Fitting a Minibinder to RuvC

How does a small protein grip a surface where greasy side chains, charges of both signs and an exposed strand lie close together? This site on RuvC, the Holliday junction nuclease, poses that problem to a 66-residue minibinder.

Target sequence: MSSAKPIRVLAFDTSMTCPGVAIIEVRNRKPTIKALSHVKPNPSRSHAHRAEVIEGWAMMFLDKNCPRDGFDYVVREDFAGKTSTSNYPVLAAWNACERATSRFGLSFDKYWKTPTAKQPQLGIPATTVKSMVAGSGKAEKDELQASVRRMTGYTGEFANFDESDAAAIGLAWLIHEGLIDKPKEDDK

Starting binder sequence: MNRSERNRKRFVRRFRELSFGKEPGSADDEIEELLERVLDDEAKFLEALKEKFSIDVVFKSEDDEN

Predicted structure:
């Protein structure tokens, strides 16, 4: 087999509407996408029903794809703005994913913006993901997806942007950790 | 029963537990029972989730040609 242990990242694009998940593996500083998934809970059902669906989905994904030695990083995108009742759905989805990952002995990593930061964030800000992966915090979703393809060499289909957003979150984490390089603007 | 089948069974059981308060004999009860009958076949399980609960799940991995 390979003589070097790969680095593995589990990344969630967490939402109540259509969360996505990706597994990225890094060998010789080159990231590749190993698995993708998304779920669309029924929007006419309660938040509790949708959260149960999201937990079950994450459990099924991990059952299919969790390596025996686990992941080096488990990451998610931060939610926007101040905490309020409008954030309840995203926080319920966060909890659903945490319930699933906990059953596999996994815990979400905290994002330390700098080594000297006084406190971490619970996820990577969306603008930071876009800046690191697509070169602009204002990147459109199709620009972000195209950059994910270029960085990973992924030629398969993304069923939707939630899958490529999940992969982008994992790539942003890897860039932040210095484990892969930022994409170059002249890369196709 | 493999791990995937066990996790599908757990999903259905927890889904039913969360459905407390529904009237007995509801359409959801019948649909959940159908989900239990297809636990051994992931493709049929996912199709039943979509058709009966409007829950759409897609899995892709490097071992999967789709």
């Amino acid at each position: 087999m390979s003589s070097a242990k790969p680095i593995r990242v589990l990344a969630f694009d967490t939402s109540m509407t259509c969360p996505g998940v990706a597994i990225i593996e890094v060998r010789n500083r080159k990231p590749t996408i190993k698995a993708l998934s998304h779920v669309k809970p029924n929007p006419s059902r309660s938040h509790a029903h949708r959260a149960e669906v999201i937990e079950g989905w994450a459990m099924m994904f991990l059952d299919k794809n969790c390596p025996r030695d686990g992941f080096d990083y488990v990451v998610r995108e931060d939610f926007a703005g101040k905490t309020s009742t409008s954030n309840y759905p995203v926080l319920a989805a966060w909890n659903a994913c945490e319930r699933a990952t906990s059953r596999f002995g996994l815990s979400f990593d905290k994002y330390w913006k700098t080594p000297t930061a006084k406190q971490p964030q619970l996820g990577i800000p969306a603008t930071t993901v876009k800046s690191m992966v697509a070169g602009s915090g204002k990147a459109e979703k199709d620009e972000l997806q195209a950059s994910v393809r270029r960085m990973t060499g992924y030629t398969g289909e993304f069923a939707n942007f939630d899958e490529s957003d999940a992969a982008a979150i994992g790539l942003a984490w890897l860039i932040h950790e210095g484990l892969i390089d930022k994409p170059k603007e002249d890369d196709k | 029963m493999n791990r995937s089948e066990r996790n599908r069974k757990r999903f259905v059981r927890r889904f039913r537990e969360l459905s407390f308060g529904k009237e007995p004999g509801s359409a959801d009860d019948e649909i959940e029972e159908l989900l239990e009958r297809v636990l051994d076949d992931e493709a049929k399980f996912l199709e039943a989730l979509k058709e009966k609960f409007s829950i759409d799940v897609v899995f892709k991995s490097e071992d999967d040609e789709n």

All structures and mutation effects here come from computer prediction rather than measurement. Each mutant is built on and compared with the reference, the best design so far. Mutations are always in the binder, and the residues it contacts are the target's.

Q: Binder E42, in the third helix, forms a salt bridge with target K64, while F59, on the binder's strand, lies against S37, W57, M60, F61 and K64. What does E42F/F59Y do?

A: Computed binding goes down sharply, and no reliable pose emerges. Losing the charge pair or pushing a hydroxyl into a largely greasy patch could each be responsible.

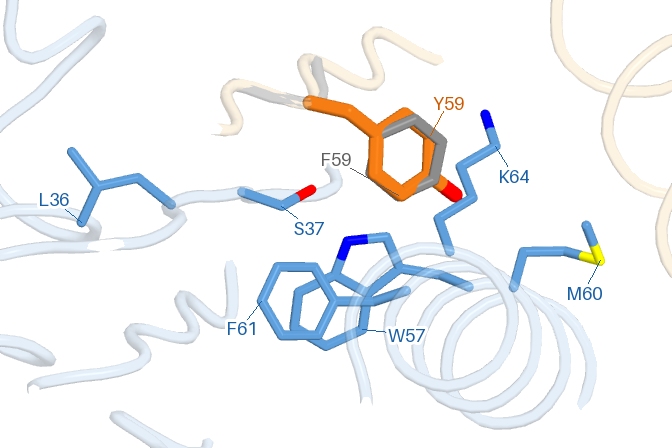
F59Y near target W57, M60 and F61, with the old side chain gray, the new one orange and target residues blue. Here and below, any dashes link polar atoms that lie close in one sampled model; the description keeps to bonds found in a majority of the models.

Q: On the binder's strand, D56 rests against target K40 and pairs with its backbone. How does D56Q fare?

A: It is a far poorer predicted binder, with no dependable placement. Glutamine can make the same backbone bond, so the missing negative charge near K40 may matter.

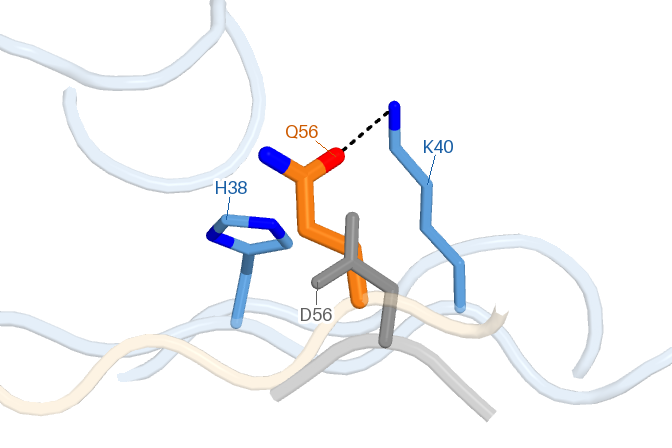
D56Q beside target H38 and K40.

Q: First-helix R14 forms salt bridges with target E52 and E55. Strand residue K60 forms one with E163 and bonds to the backbones of L36 and E157. What follows from R14V/K60V?

A: Computed binding goes down, leaving the pose uncertain. Valine cannot replace these salt bridges, although the two mutations' effects cannot be separated.

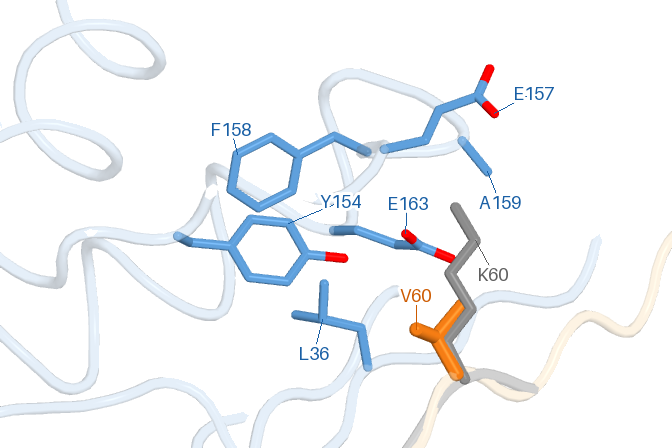
K60V with target L36, E157 and E163.

Q: First-helix F15 touches target H49 and V53. F53, in the third helix, bonds through its backbone to N42, which loop residue S54 also touches. What about F15L/F53L/S54G?

A: Computed binding goes up greatly, and this mutant becomes the reference. L15 meets H49 and E52, L53 keeps the backbone bond, and G54 only grazes K40, P41 and N42. Binder F11 gains contact with M60, while binder D28 loses its salt bridge to R45. Smaller side chains and a more flexible loop may let the binder settle better, but no single mutation can be credited.

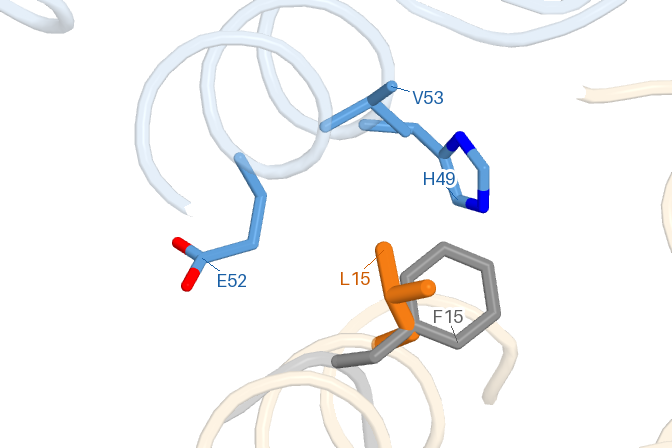
F15L beside target H49, E52 and V53.

Q: N7, in the first helix, hydrogen-bonds to target D63. What happens with N7I?

A: This is a better predicted binder, so I7 is carried forward. It nestles against M59, M60 and D63, and covering the methionines with a hydrophobic side chain probably outweighs the lost hydrogen bond.

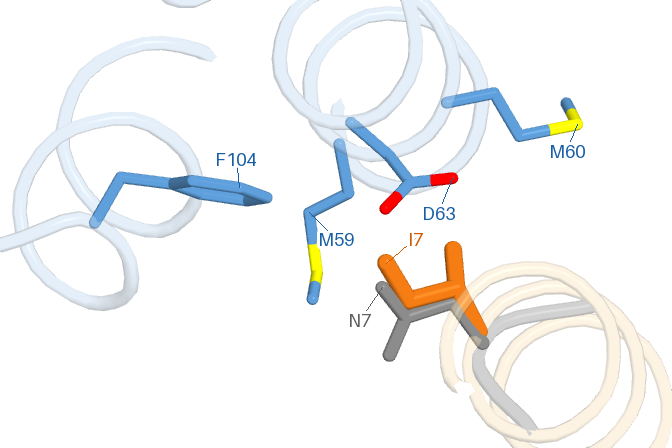
N7I among target M59, M60 and D63.

Q: Along that helix, I7 covers those methionines, R10 pairs with target E55 and touches M59 and R103, and F11 contacts V53, G56 and M60. How does I7G/R10V/F11H compare?

A: Computed binding falls steeply, without a trustworthy pose. Together the mutations probably strip away hydrophobic packing, and glycine may also loosen the helix.

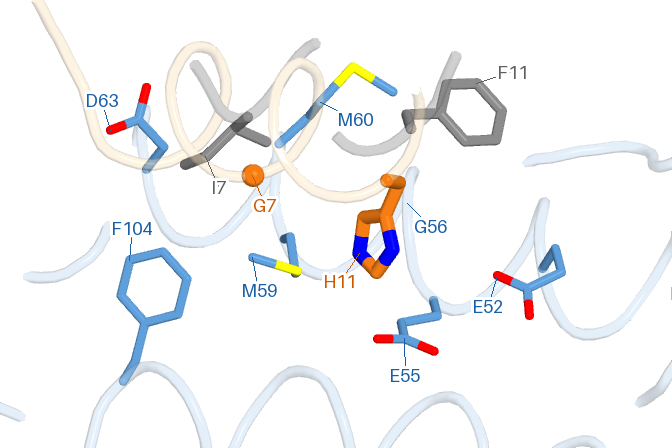
F11H and I7G laid onto the earlier design's pose, near target G56, M59 and M60.

Q: Binder R10 pairs with target E55 but also sits near the positive R103. What does reversing its charge with R10D do?

A: Computed binding is about unchanged, and the reference keeps R10. D10 forms a salt bridge with R103, apparently an even trade for the arginine's contacts.

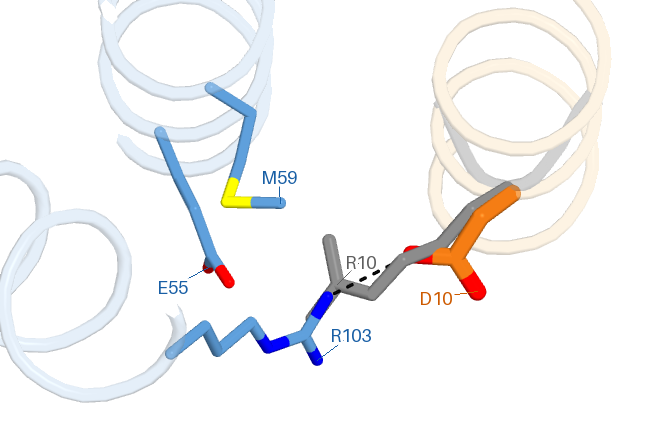
R10D with target E55, M59 and R103.

Q: Binder R14 bridges to target E52 and E55, close to the positive R99 and R103. How does R14Y fare?

A: The mutant is a much poorer predicted binder. Tyrosine still leans on E52 but makes neither salt bridge, suggesting that those pairs outweigh any repulsion from the target's arginines.

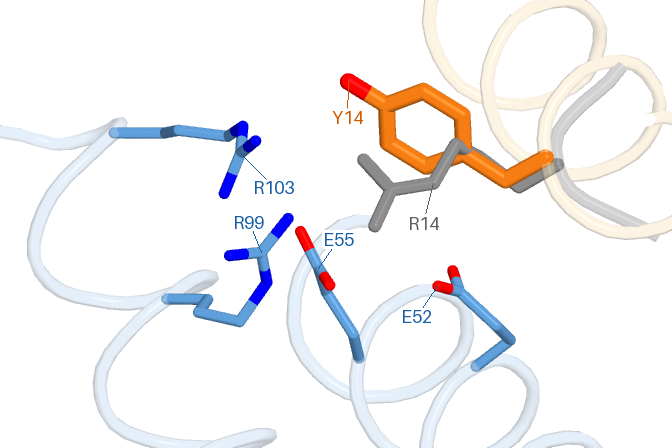
R14Y with target E52, E55, R99 and R103.

Q: R3, early in the first helix, pairs with target D63, and F59 covers the patch around W57, M60 and F61. What comes of R3H/F59N?

A: Computed binding goes far down, and the binder cannot be placed reliably. Small, polar asparagine probably suits that patch badly, and the loss of arginine may add to the cost.

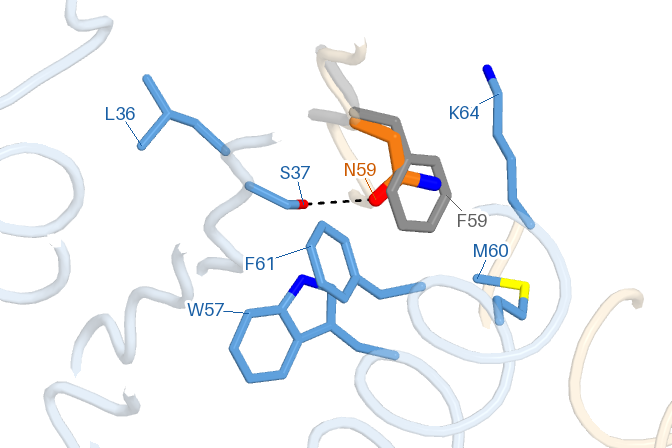
F59N near target W57, M60 and F61.

Q: Binder R3 pairs with target D63, and R14 with E52 and E55. What does R3L/R14L do?

A: There is a large drop in computed binding. L3 hardly reaches D63, while L14 touches E52 without a salt bridge. As with R14Y, mere contact seems a poor substitute for complementary charge.

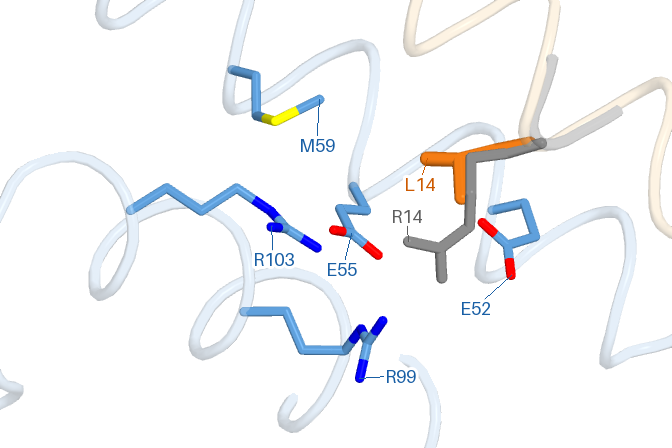
R14L beside target E52 and E55.

Q: First-helix S4 hydrogen-bonds to target D63. What about S4Y?

A: It is a poorer predicted binder. Y4 lies against D63 without the hydrogen bond, which probably explains the decline, even though binder R8 gains contact with M60.

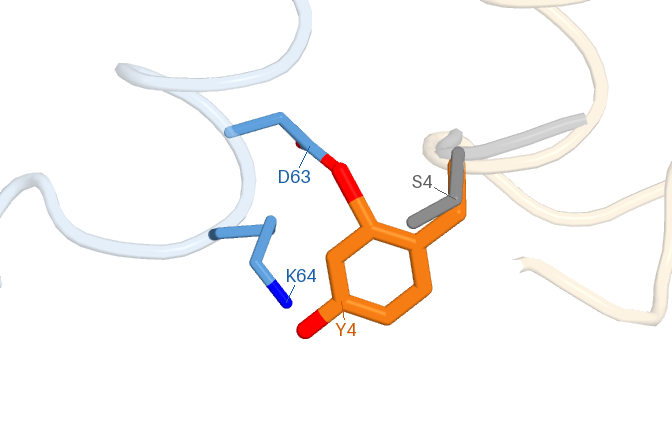
S4Y near target D63 and K64.

Q: On the strand, F59 covers the patch around target W57, and K60 bonds to the backbones of L36 and E157. How does F59H/K60L compare?

A: Computed binding goes down heavily, with no convincing pose. A more polar residue at position 59 is again a suspect, although that position is never mutated alone.

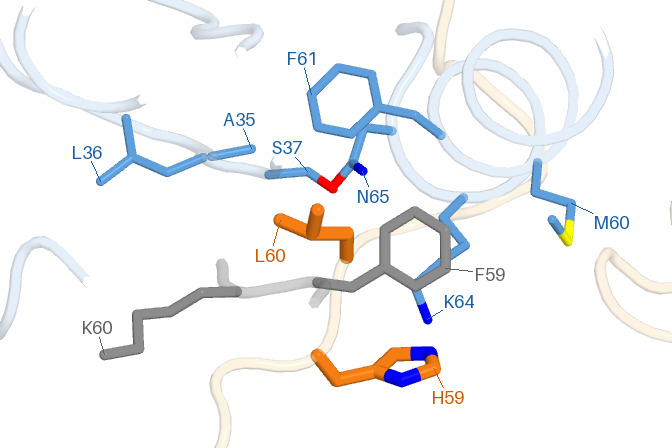
F59H and K60L laid onto the earlier design's pose, near target L36, M60 and F61.

Q: Strand residue V57 touches target V39, while K60 has those bonds to L36 and E157. What follows from V57I/K60D?

A: Computed binding goes up, and both mutations join the reference. I57 reaches target W57 as well as V39. D60 rests on L36 and keeps that backbone bond, but loses the E157 bond and sits near the negative E163. Binder E62 also loses its bonds to K34. Isoleucine's extra packing may outweigh these costs, though neither mutation is isolated.

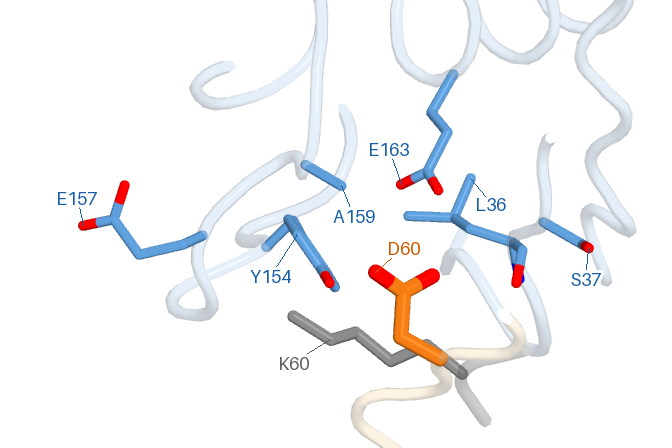
K60D with target L36, E157 and E163.

Q: Binder I57 contacts target V39 and W57, while its neighbor V58 lies on H38 and bonds through its backbone to S37 and H38. What does I57A/V58S do?

A: It makes a far poorer predicted binder whose position is unresolved. Removing two branched side chains likely costs both packing and strand stability.

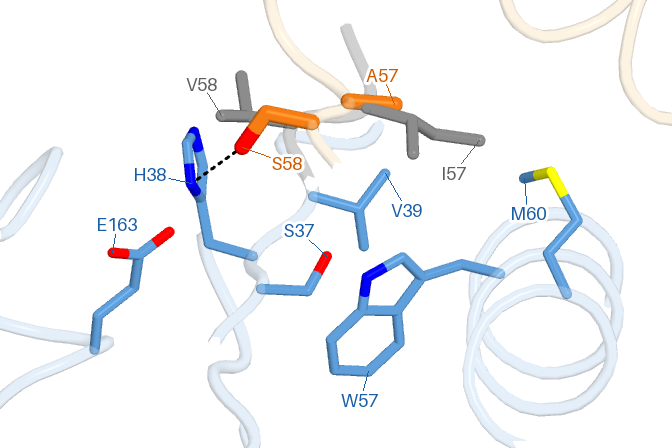
I57A and V58S near target H38, V39 and W57.

Q: Binder R10 contacts target E55, M59 and R103, and loop residue K22 just brushes R45. What happens with R10E/K22E?

A: Computed binding holds roughly level, so the reference stays. Neither glutamate keeps a consistent target contact, suggesting that these positions contribute little overall.

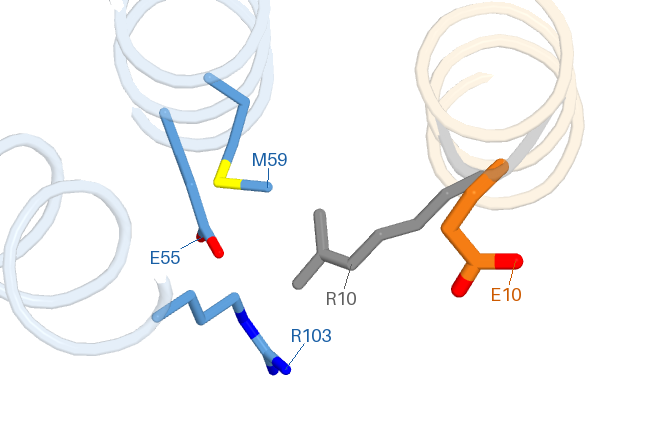
R10E with target E55, M59 and R103.

Q: Binder R3 holds target D63 by both side chain and backbone, and I57 sits against V39 and W57. How does R3H/I57G fare?

A: Computed binding drops sharply, and no firm pose is found. The mutations probably weaken the helix's grip and the strand's together.

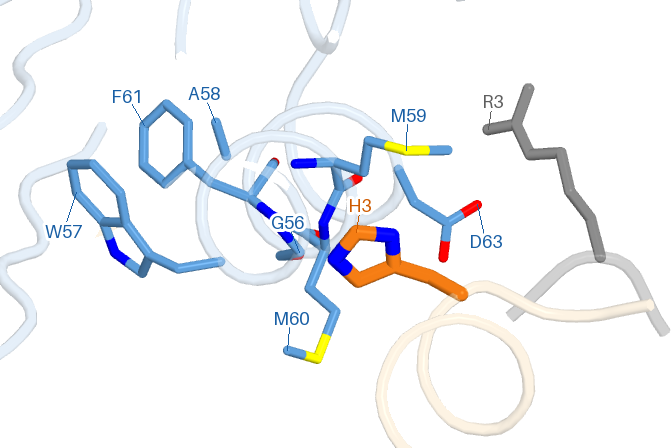
R3H laid onto the earlier design's pose, with target M59, M60 and D63.

Q: Binder R14 pairs with target E52 and E55, and D56 with the backbone of K40. What comes of R14Y/D56L?

A: This is a much poorer predicted binder, with an uncertain pose. R14Y is already costly alone, so the share due to D56L is unknown.

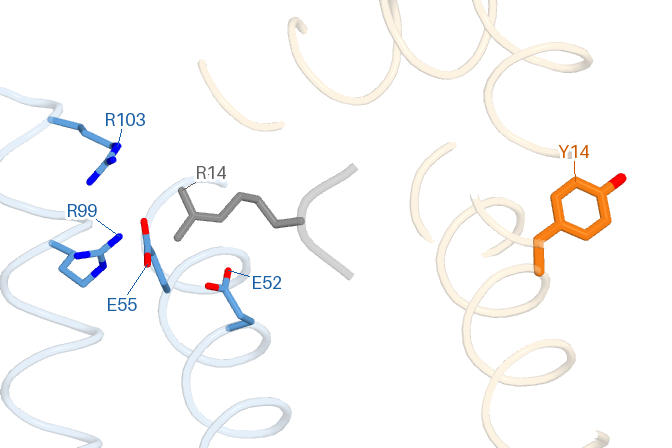
R14Y laid onto the earlier design's pose, near target E52 and E55.

The best design overall carries N7I/F15L/F53L/S54G/V57I/K60D. It is a far better predicted binder than the start, with a confidently modelled interface.

Final binder sequence: MNRSERIRKRFVRRLRELSFGKEPGSADDEIEELLERVLDDEAKFLEALKEKLGIDIVFDSEDDEN

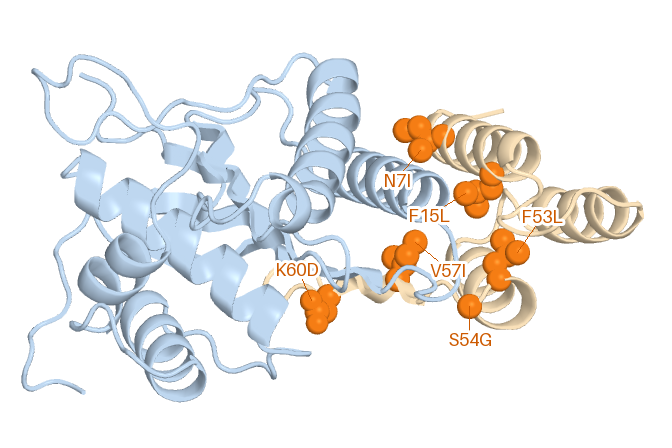
The final complex, with the target pale blue, the binder pale orange and side chains that differ from the start as orange spheres.

The predictions favor a binder that grips RuvC with both a helix and a strand. On the helix, they favor hydrophobic I7 and F11 over target V53, M59 and M60, flanked by positive R14 at target E52 and E55, and by small, hydrogen-bonding S4 and probably positive R3 at target D63. On the strand, they favor backbone pairing with target L36, H38 and K40, aspartate at binder position 56, branched hydrophobic residues at 57 and 58, and phenylalanine at 59, though the evidence for 57 to 59 comes from combined mutations.

Binder L15, L53 and G54 are favored as a group, while positions 10, 22 and 60 appear to accept either charge. The changes to avoid, by these predictions, are neutralizing R14 or D56, putting a bulky ring at position 4, and making the hydrophobic side chains at 7, 11 and 57 to 59 smaller or more polar.